The target is a bacterial transcriptional regulator of the MerR family.

Target sequence: MKVKIGELAKMTGCQVVTIRYYEKEGLLKRPERTERNYRLYGEEDMARLRFIRHCRQHGMSLDEIRTLLVYSDHPTGSCEWINALIRKHIEAVEQQIRDLEHLKAHLESLYHTCDGSREGGCGILKSLIDGGNCLYCQARQRRAGQEHP

Starting binder sequence: GAEEVWRRLRAEFQRIMERHRDADTPEELNALYEDAGDFKDRFVDSLEALGVSEEAIDRFVDELEEVVEEVSYAKLEKIAASPELFAELLAQ

Modelled complex:
């Protein structure tokens, strides 16, 4: 089954202008006109566009995607550079996971400082006042102070 | 008559291209592609109703698409040269 560019855009979630840009850059083949003088896109075109979109969603640059597509179109020998490219992006994702784990641990520390059953008030407020995490005390010691209205 | 249909089609295409002459963002350029696509449908339908051969219609559509392509590719180059507009173009 083949579809016009407008329907391709709807089916893949891309805008027509973006599809035209990919055609201009050679990332997507521009089909010959058939059937009443329209350019029609088939399953191969949809799969390629979805692959490009998927790679973009995972942070690949268009240059990296172009490299993968060139290899896919003309396989020659070793896959070492493809594996290196994938490993690079796995490492980037792993770093993002570590950053989120650090954020989670920090928020958990702040949350556990506030024990709702503690007498004398919220532990988060006490931590902020007592020095180490106290915004007023830290402002006096830090390079960038915190002002209060 | 046929001559009058051709004159109307030419004028309509010229108005579309002038309407989008200053398009410079992905959204604005997408609007050009939408208008040009809608026009192409009407263009083909009108020529078929006049009895124009499929070969001749194909040649006229080639000429139409070449004009739109030249204008839009120049605009796409400018969009790609702007980091903000390029990000908008590739937004996923």
């Amino acid at each position: 089954m083949k579809v016009k560019i407008g329907e391709l855009a709807k089916m893949t979630g891309c805008q027509v202008v973006t599809i035209r840009y990919y055609e201009k850059e050679g990332l997507l083949k521009r089909p010959e006109r058939t059937e009443r003088n329209y350019r029609l896109y088939g399953e191969e075109d949809m799969a390629r566009l979805r692959f490009i979109r998927h790679c973009r969603q995972h942070g690949m640059s268009l240059d990296e995607i172009r490299t993968l597509l060139v290899y896919s179109d003309h396989p020659t020998g070793s896959c070492e550079w493809i594996n290196a490219l994938i490993r690079k992006h796995i490492e980037a994702v792993e770093q993002q996971i570590r950053d989120l784990e650090h954020l989670k641990a920090h928020l958990e520390s702040l949350y556990h400082t506030c024990d709702g059953s503690r007498e004398g008030g919220c532990g988060i407020l006490k931590s902020l006042i007592d020095g180490g995490n106290c915004l007023y005390c830290q402002a006096r010691q830090r390079r960038a102070g915190q002002e209060h209205p | 008559g046929a001559e009058e249909v051709w004159r109307r089609l030419r004028a309509e295409f010229q108005r579309i291209m002038e309407r989008h002459r200053d398009a410079d963002t992905p959204e604005e350029l997408n609007a050009l592609y939408e208008d040009a696509g809608d026009f192409k449908d009407r263009f083909v339908d009108s020529l078929e109703a006049l009895g124009v051969s499929e070969e001749a219609i194909d040649r006229f559509v080639d000429e139409l698409e070449e004009v739109v392509e030249e204008v839009s590719y120049a605009k796409l180059e400018k969009i790609a040269a702007s980091p903000e507009l390029f990000a908008e173009l590739l937004a996923q």

All structures are predicted, and each effect comes from a computed assessment of the interface, not from measurement.

## Variant 1

How does the starting binder respond to P26V, K40N, Y73R and E77Q?

It ranks far lower, and the mutations are dropped. Originally, binder K40 hydrogen-bonds to the backbone of target N37 and rests against Y38, while binder P26 grazes target V17. Binder Y73 and E77 both meet target K24, the latter through a salt bridge. Removing that acid and adding an arginine near a lysine may be unfavorable, but the variant cannot be placed reliably on the target, so this is an inference.

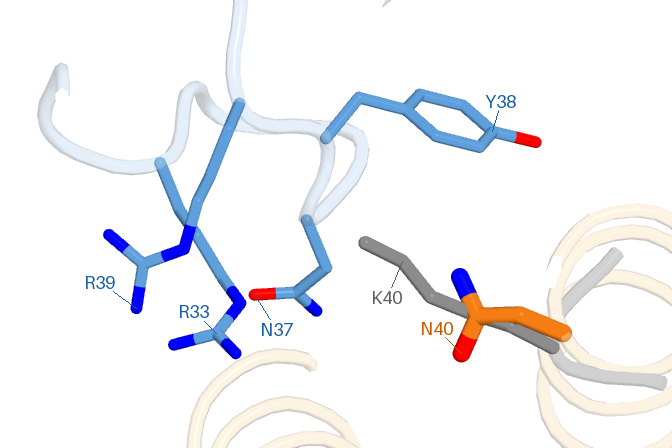
Binder K40N beside target R33, N37, Y38 and R39, with the old side chain gray, the new one orange and target residues blue. The close-ups each come from a single predicted structure, whose polar contacts are dashed; only those that persist from model to model count as bonds in the text.

## Variant 2

What follows from N30D, K40F and L89F in the binder?

The set is predicted to be severely damaging. In the starting design, binder N30 hydrogen-bonds to the backbone of target V16 and V17, and binder L89 nestles against target V17, T18 and Y21. Aspartate lacks the amide's hydrogen-bond donor, and phenylalanine may be too bulky for the leucine's place. With no dependable model of the complex, neither idea can be separated from the loss of binder K40.

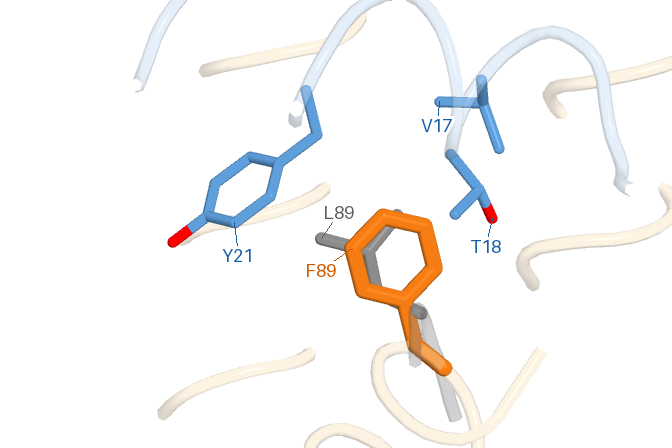
Binder L89F with target V17, T18 and Y21.

## Variant 3

Where does a binder carrying Y33S, E48W, I57Q and E77D rank?

It ranks far below the starting design. The ring of binder Y33 covers target V16, V17 and R20, whereas serine only brushes V16. Binder W48 gives up the salt bridge to target R36, Q57 loses a faint contact with target N37, and D77 retains the bridge to target K24. Lost packing and lost charge pairing are both plausible causes.

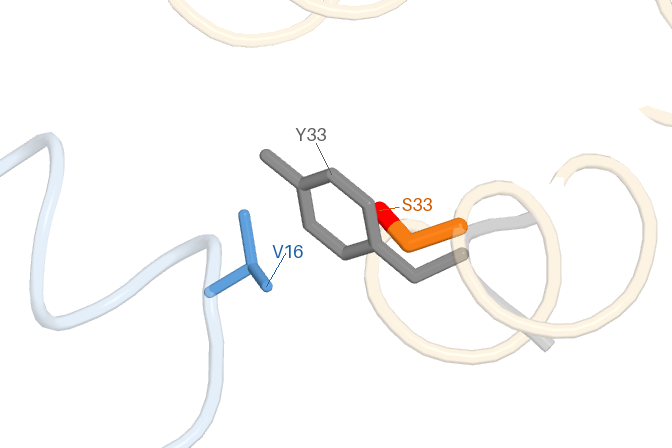
Binder Y33S near target V16, with the old binder laid onto the new pose.

## Variant 4

What do binder mutations N30Q, Y33F, K40V and V61F do to the interface?

The modelled interface deteriorates sharply, leaving the binder's position uncertain. Glutamine lengthens the side chain with which binder N30 reaches the backbone of target V16 and V17, and F33 lacks the tyrosine's hydroxyl. Valine cannot reproduce the hydrogen bond from binder K40 to target N37, while F61 adds bulk where valine meets target R33. Any of these could contribute.

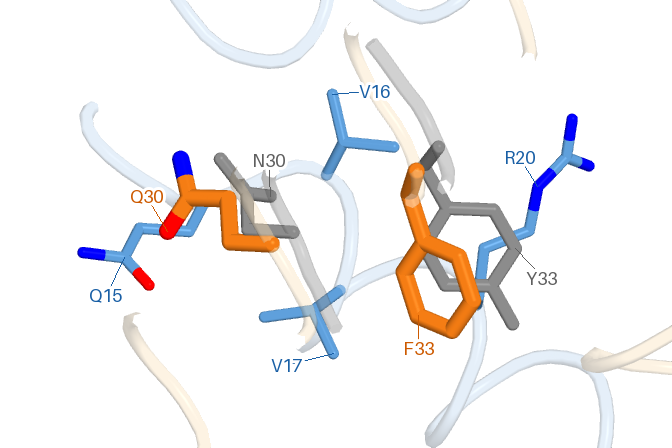
Binder N30Q and Y33F near target Q15, V16, V17 and R20, with the variant laid onto the earlier design's pose.

## Variant 5

How does the binder fare with N30V, Y33M, F86Y and L89V?

These mutations are expected to reduce affinity greatly. Binder N30, Y33 and L89 surround target V17 in the starting design, and binder F86 lies against target Y21 and L62. Reshaping so much of this cluster, while removing the hydrogen-bonding amide of N30, may spoil the fit, although no trustworthy arrangement emerges to confirm it.

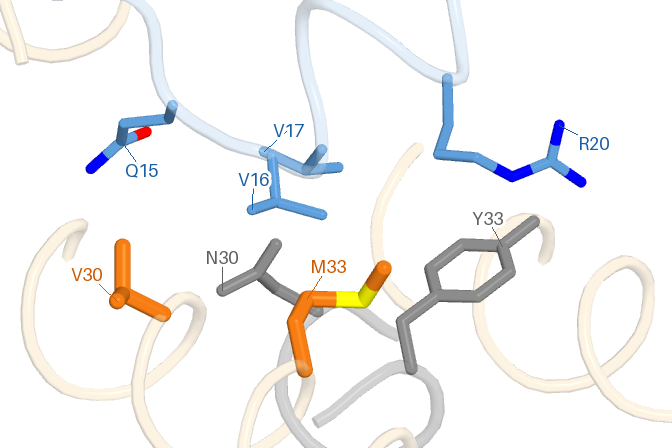
Binder Y33M and N30V with target Q15, V16, V17 and R20.

## Variant 6

What is the effect of V44I, E48H and Q92N on the binder?

The variant ranks higher and becomes the best design so far. Binder V44 hardly reaches target R36 and Y38, but the larger isoleucine settles against N37 and Y38. Binder H48 trades a salt bridge with target R36 for a hydrogen bond to target N37, which binder E54 now also engages.

At the binder's end, Q92 contacts target R53, whereas N92 lies against target Q15 and uses its backbone to hydrogen-bond with Q15, T18 and R53. A closer fit in either region could explain the gain.

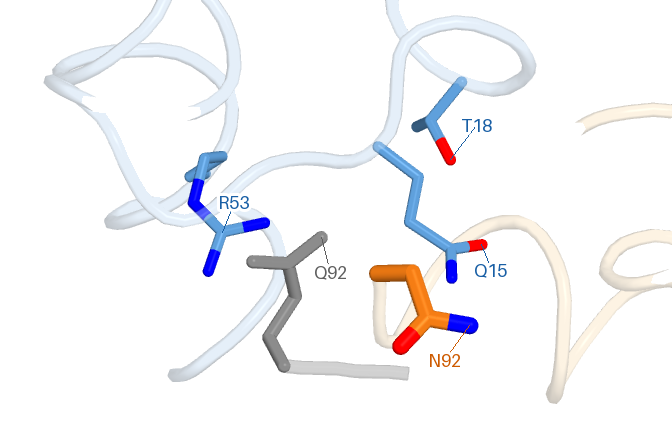
Binder Q92N near target Q15, T18 and R53, with the old binder laid onto the new pose.

## Variant 7

What happens when this new binder receives D41M, D45A, H48E and F86V?

The combination is computed to be highly unfavorable and is discarded. Binder D41 had formed a salt bridge with target K4 and a hydrogen bond with Y38, neither of which methionine maintains. Binder A45 and E48 also make no lasting contact, and the binder shifts, though V86 still meets target Y21. Since E48 merely restores the starting residue, the loss of D41 is a likelier suspect.

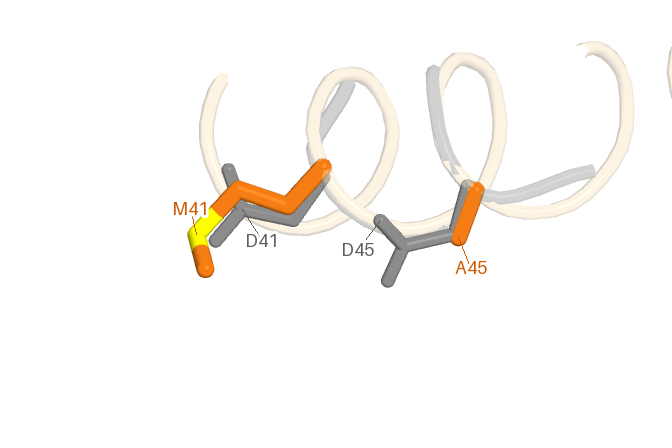
Binder D41M and D45A, with the old binder laid onto the new pose and no target residue close enough to draw.

## Variant 8

How does a binder with N30D, Y33I, E54D and E77R compare with the best design so far?

It ranks far lower, and its placement is unresolved. The mutations again alter binder N30 and Y33, which sit against target V16 and V17. They also shorten binder E54, a hydrogen-bond partner of target N37, and put a positive charge near target K24. Disruption around V17 would fit the earlier results but is not isolated here.

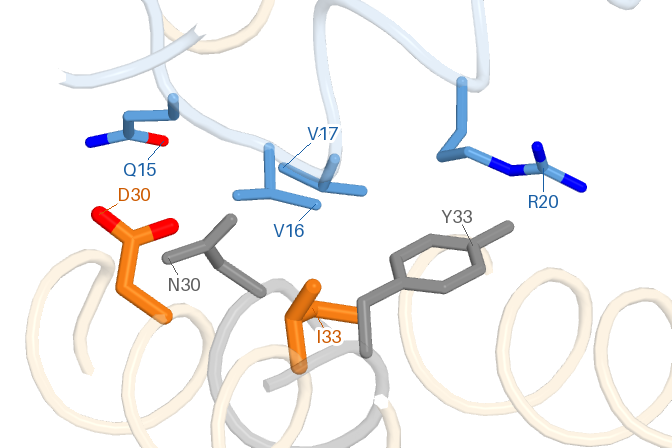
Binder N30D and Y33I with target Q15, V16, V17 and R20.

## Variant 9

What comes of E34I, E54S, E77D and S82D in the binder?

Together they are predicted to be advantageous, and all are carried forward in the best design so far. Binder S54 keeps the hydrogen bonds to target N37 and adds one to the backbone of target E35, suggesting that a small polar residue suits this loop. Binder D77 forms a salt bridge with target K24, which E77 had only skimmed in the preceding best design, although it also approaches the like-charged target E25. Binder I34 and D82 have no consistent partner on the target, so contacts do not reveal their contribution.

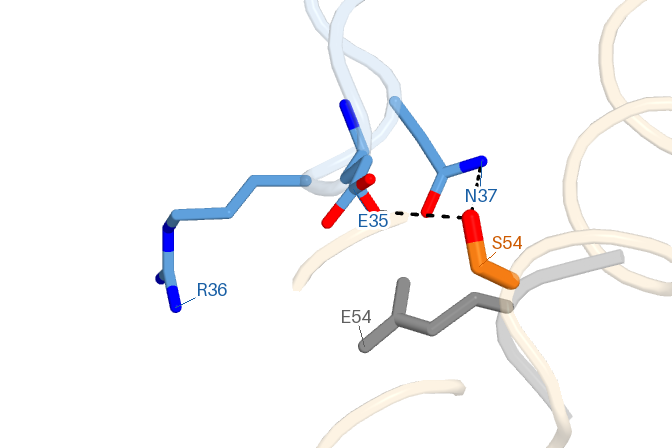
Binder E54S with target E35, R36 and N37.

## Variant 10

Do binder mutations V61Q, D77E and F86Y change the ranking?

The ranking is essentially unchanged, so they are not kept. Binder Q61 stays against target R33 and adds a hydrogen bond to the backbone of target N37, while E77 loses the salt bridge to target K24. Binder Y86 meets target Y21 as phenylalanine does. The gain and loss may cancel, or each may matter little.

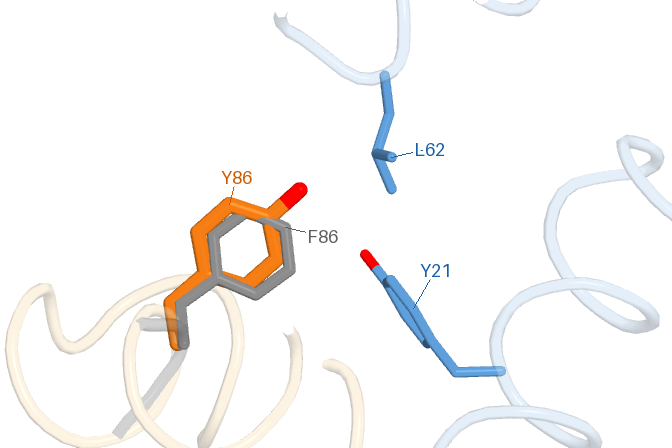
Binder F86Y with target Y21 and L62.

## Variant 11

How do D45E, A80E, L90F and A91I affect the binder?

They are expected to reduce affinity. Binder E45 and E80 gain salt bridges to target R36 and R56, respectively, and I91 reaches target R56 and Q57. However, binder L90 spans target Y21, Y22, R56 and L62, whereas phenylalanine leaves the last two for T18. Binder L29 also loses target V17. The altered packing may outweigh the new charge pairs.

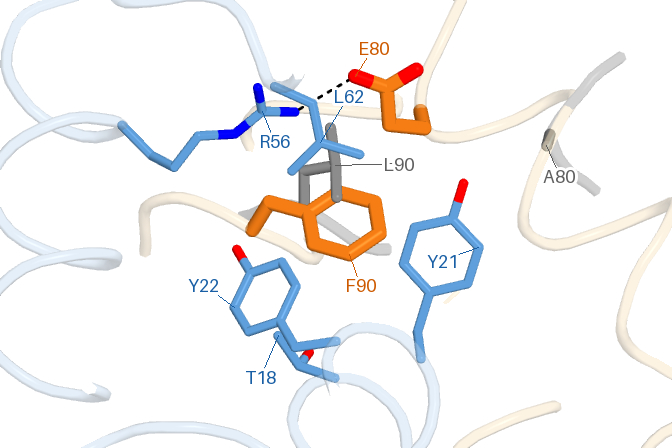
Binder L90F and A80E with target T18, Y21, Y22, R56 and L62.

## Variant 12

What is predicted for a binder with N30V, D58H and L90W?

The modelled interface deteriorates greatly, and the new contacts cannot be read with confidence. Valine cannot make the side-chain hydrogen bonds of binder N30, and histidine removes the negative charge that pairs binder D58 with target R33. Tryptophan may also crowd the site of binder L90 among target Y21, Y22, R56 and L62.

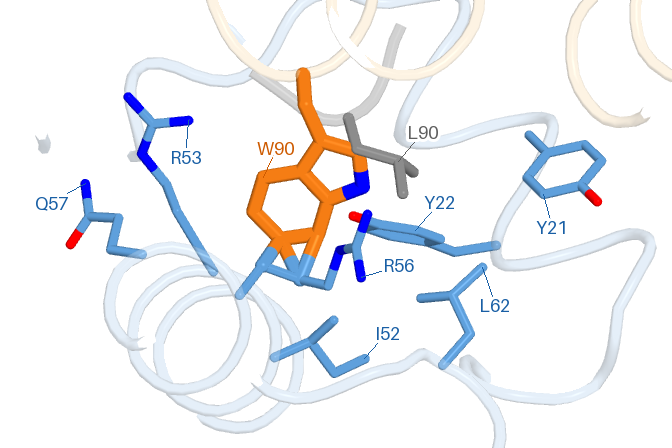
Binder L90W with target residues including Y21, Y22, R56 and L62.

## Variant 13

Where do E65Y, E69K and F86W leave the binder?

It ranks far lower. In the best design so far, binder E65 forms salt bridges with target R30, R33 and R39, and binder E69 with target R20 and R30. After mutation the binder shifts, and none of the new residues holds a contact, including W86 in place of the phenylalanine on target Y21. Removing one negative charge and reversing another probably suits this arginine-rich surface poorly.

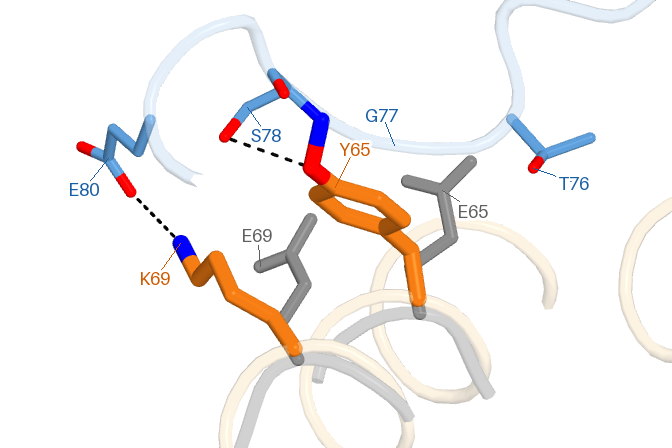
Binder E65Y and E69K with target T76, G77, S78 and E80, the old binder laid onto the new pose.

## Variant 14

What results from binder mutations A80V, A91R and N92P?

They are predicted to be tolerated, with no clear gain, and are not adopted. Binder V80 preserves the contact with target Y21, and R91 loses only a glancing contact with target R53. Binder P92 leaves target Q15 and T18 to lie against R56 and Q57, suggesting that the binder's tip has more than one acceptable arrangement.

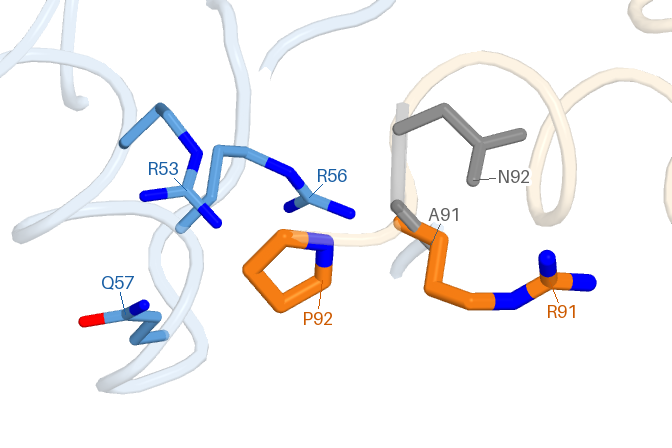
Binder N92P and A91R near target R53, R56 and Q57, with the old binder laid onto the new pose.

## Variant 15

How does the binder respond to I57L, L89V, L90M and N92E?

The set is computed to be strongly unfavorable. Binder V89 keeps target V17 but loses the leucine's packing against T18 and Y21, while M90 leaves target L62 and reaches T18. Binder L57 scarcely meets target N37, and binder H48 and S54 lose hydrogen bonds to that loop. New salt bridges from binder E92 to target R53 and R56 apparently cannot offset these losses.

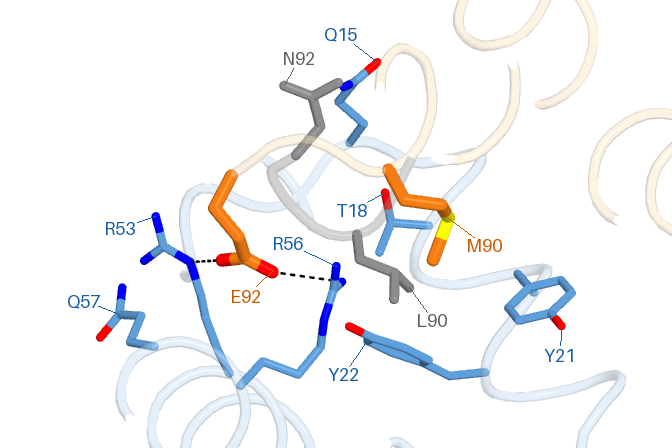
Binder N92E and L90M with target residues including T18, Y21, Y22, R53 and R56.

## Variant 16

What do E27L, L76E and D77W mean for the binder?

They are predicted to be very damaging, and no reliable bound arrangement is found. Binder E27 had hydrogen-bonded to target Q15, L76 had rested against target Y21 and K24, and D77 had paired with that lysine's charge. Each replacement swaps charged for nonpolar character or the reverse, so each is a possible mismatch.

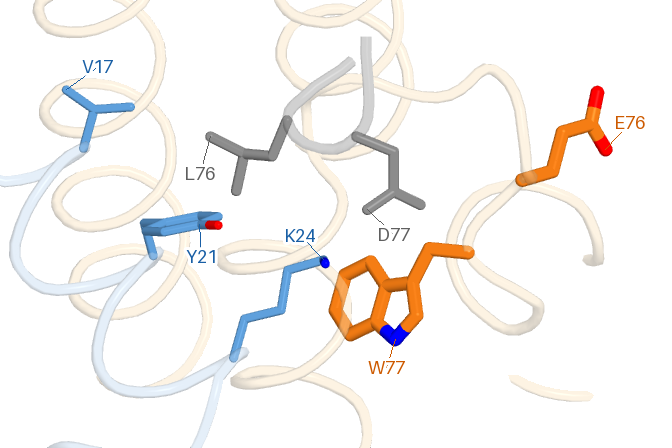
Binder L76E and D77W near target V17, Y21 and K24, with the variant laid onto the earlier design's pose.

## Variant 17

How does a binder with E27S, E65D, Y73R and A80M rank?

It ranks lower than the best design so far. Binder S27 and M80 preserve contacts with target Q15 and Y21, respectively. Binder D65 keeps target R33 but loses R30 and R39, suggesting that reach matters as well as charge. Binder R73 also gives up the tyrosine's contacts with target R20 and K24, and binder L76 loses its packing, so the cause may be shared.

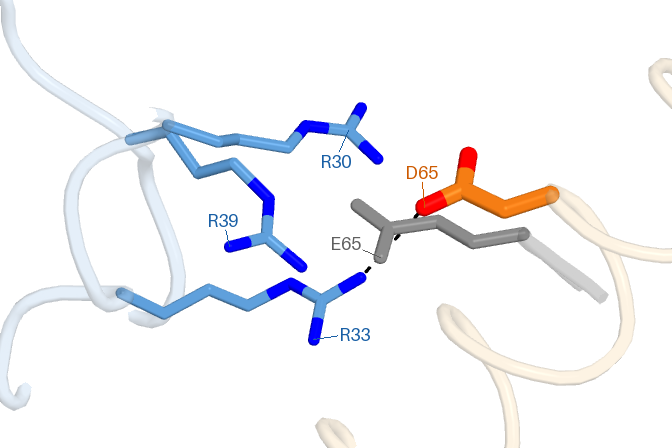
Binder E65D with target R30, R33 and R39.

## The resulting design

The overall best is variant 9, which ranks far higher than the start and carries E34I, V44I, E48H, E54S, E77D, S82D and Q92N.

Final binder sequence: GAEEVWRRLRAEFQRIMERHRDADTPEELNALYIDAGDFKDRFIDSLHALGVSSEAIDRFVDELEEVVEEVSYAKLDKIAADPELFAELLAN

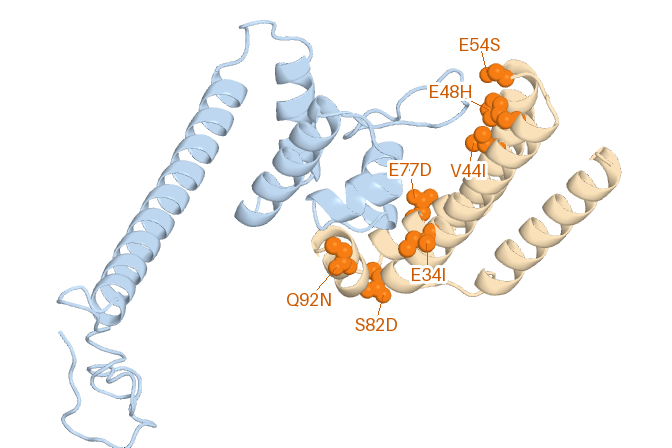
The final complex, with the target pale blue, the binder pale orange and side chains that differ from the start as orange spheres.

## What the predictions favor

Because mutations always come in groups, preferences at single positions are inferred. Along the target helix bearing V16, V17, Y21 and Y22, the predictions favor a backbone-bonding amide at binder N30, a tyrosine at 33, and leucines at 76, 89 and 90. Every variant that changes one of these ranks lower.

The target's basic residues favor acidic partners: binder D41 for target K4, D58 and D62 for target R33, and the longer E65 and E69 for the arginines around target R30. At the target loop from E35 to Y38, the higher-ranking designs bring in a branched nonpolar residue at binder 44 and the hydrogen-bonding H48 and S54.

Binder positions 61, 80, 86, 91 and 92 accept some substitutions. The predictions argue against stripping or shortening the acids that face the arginines, placing positive charge near target K24, and trading well-fitted leucines for other shapes, even when new salt bridges come with the trade.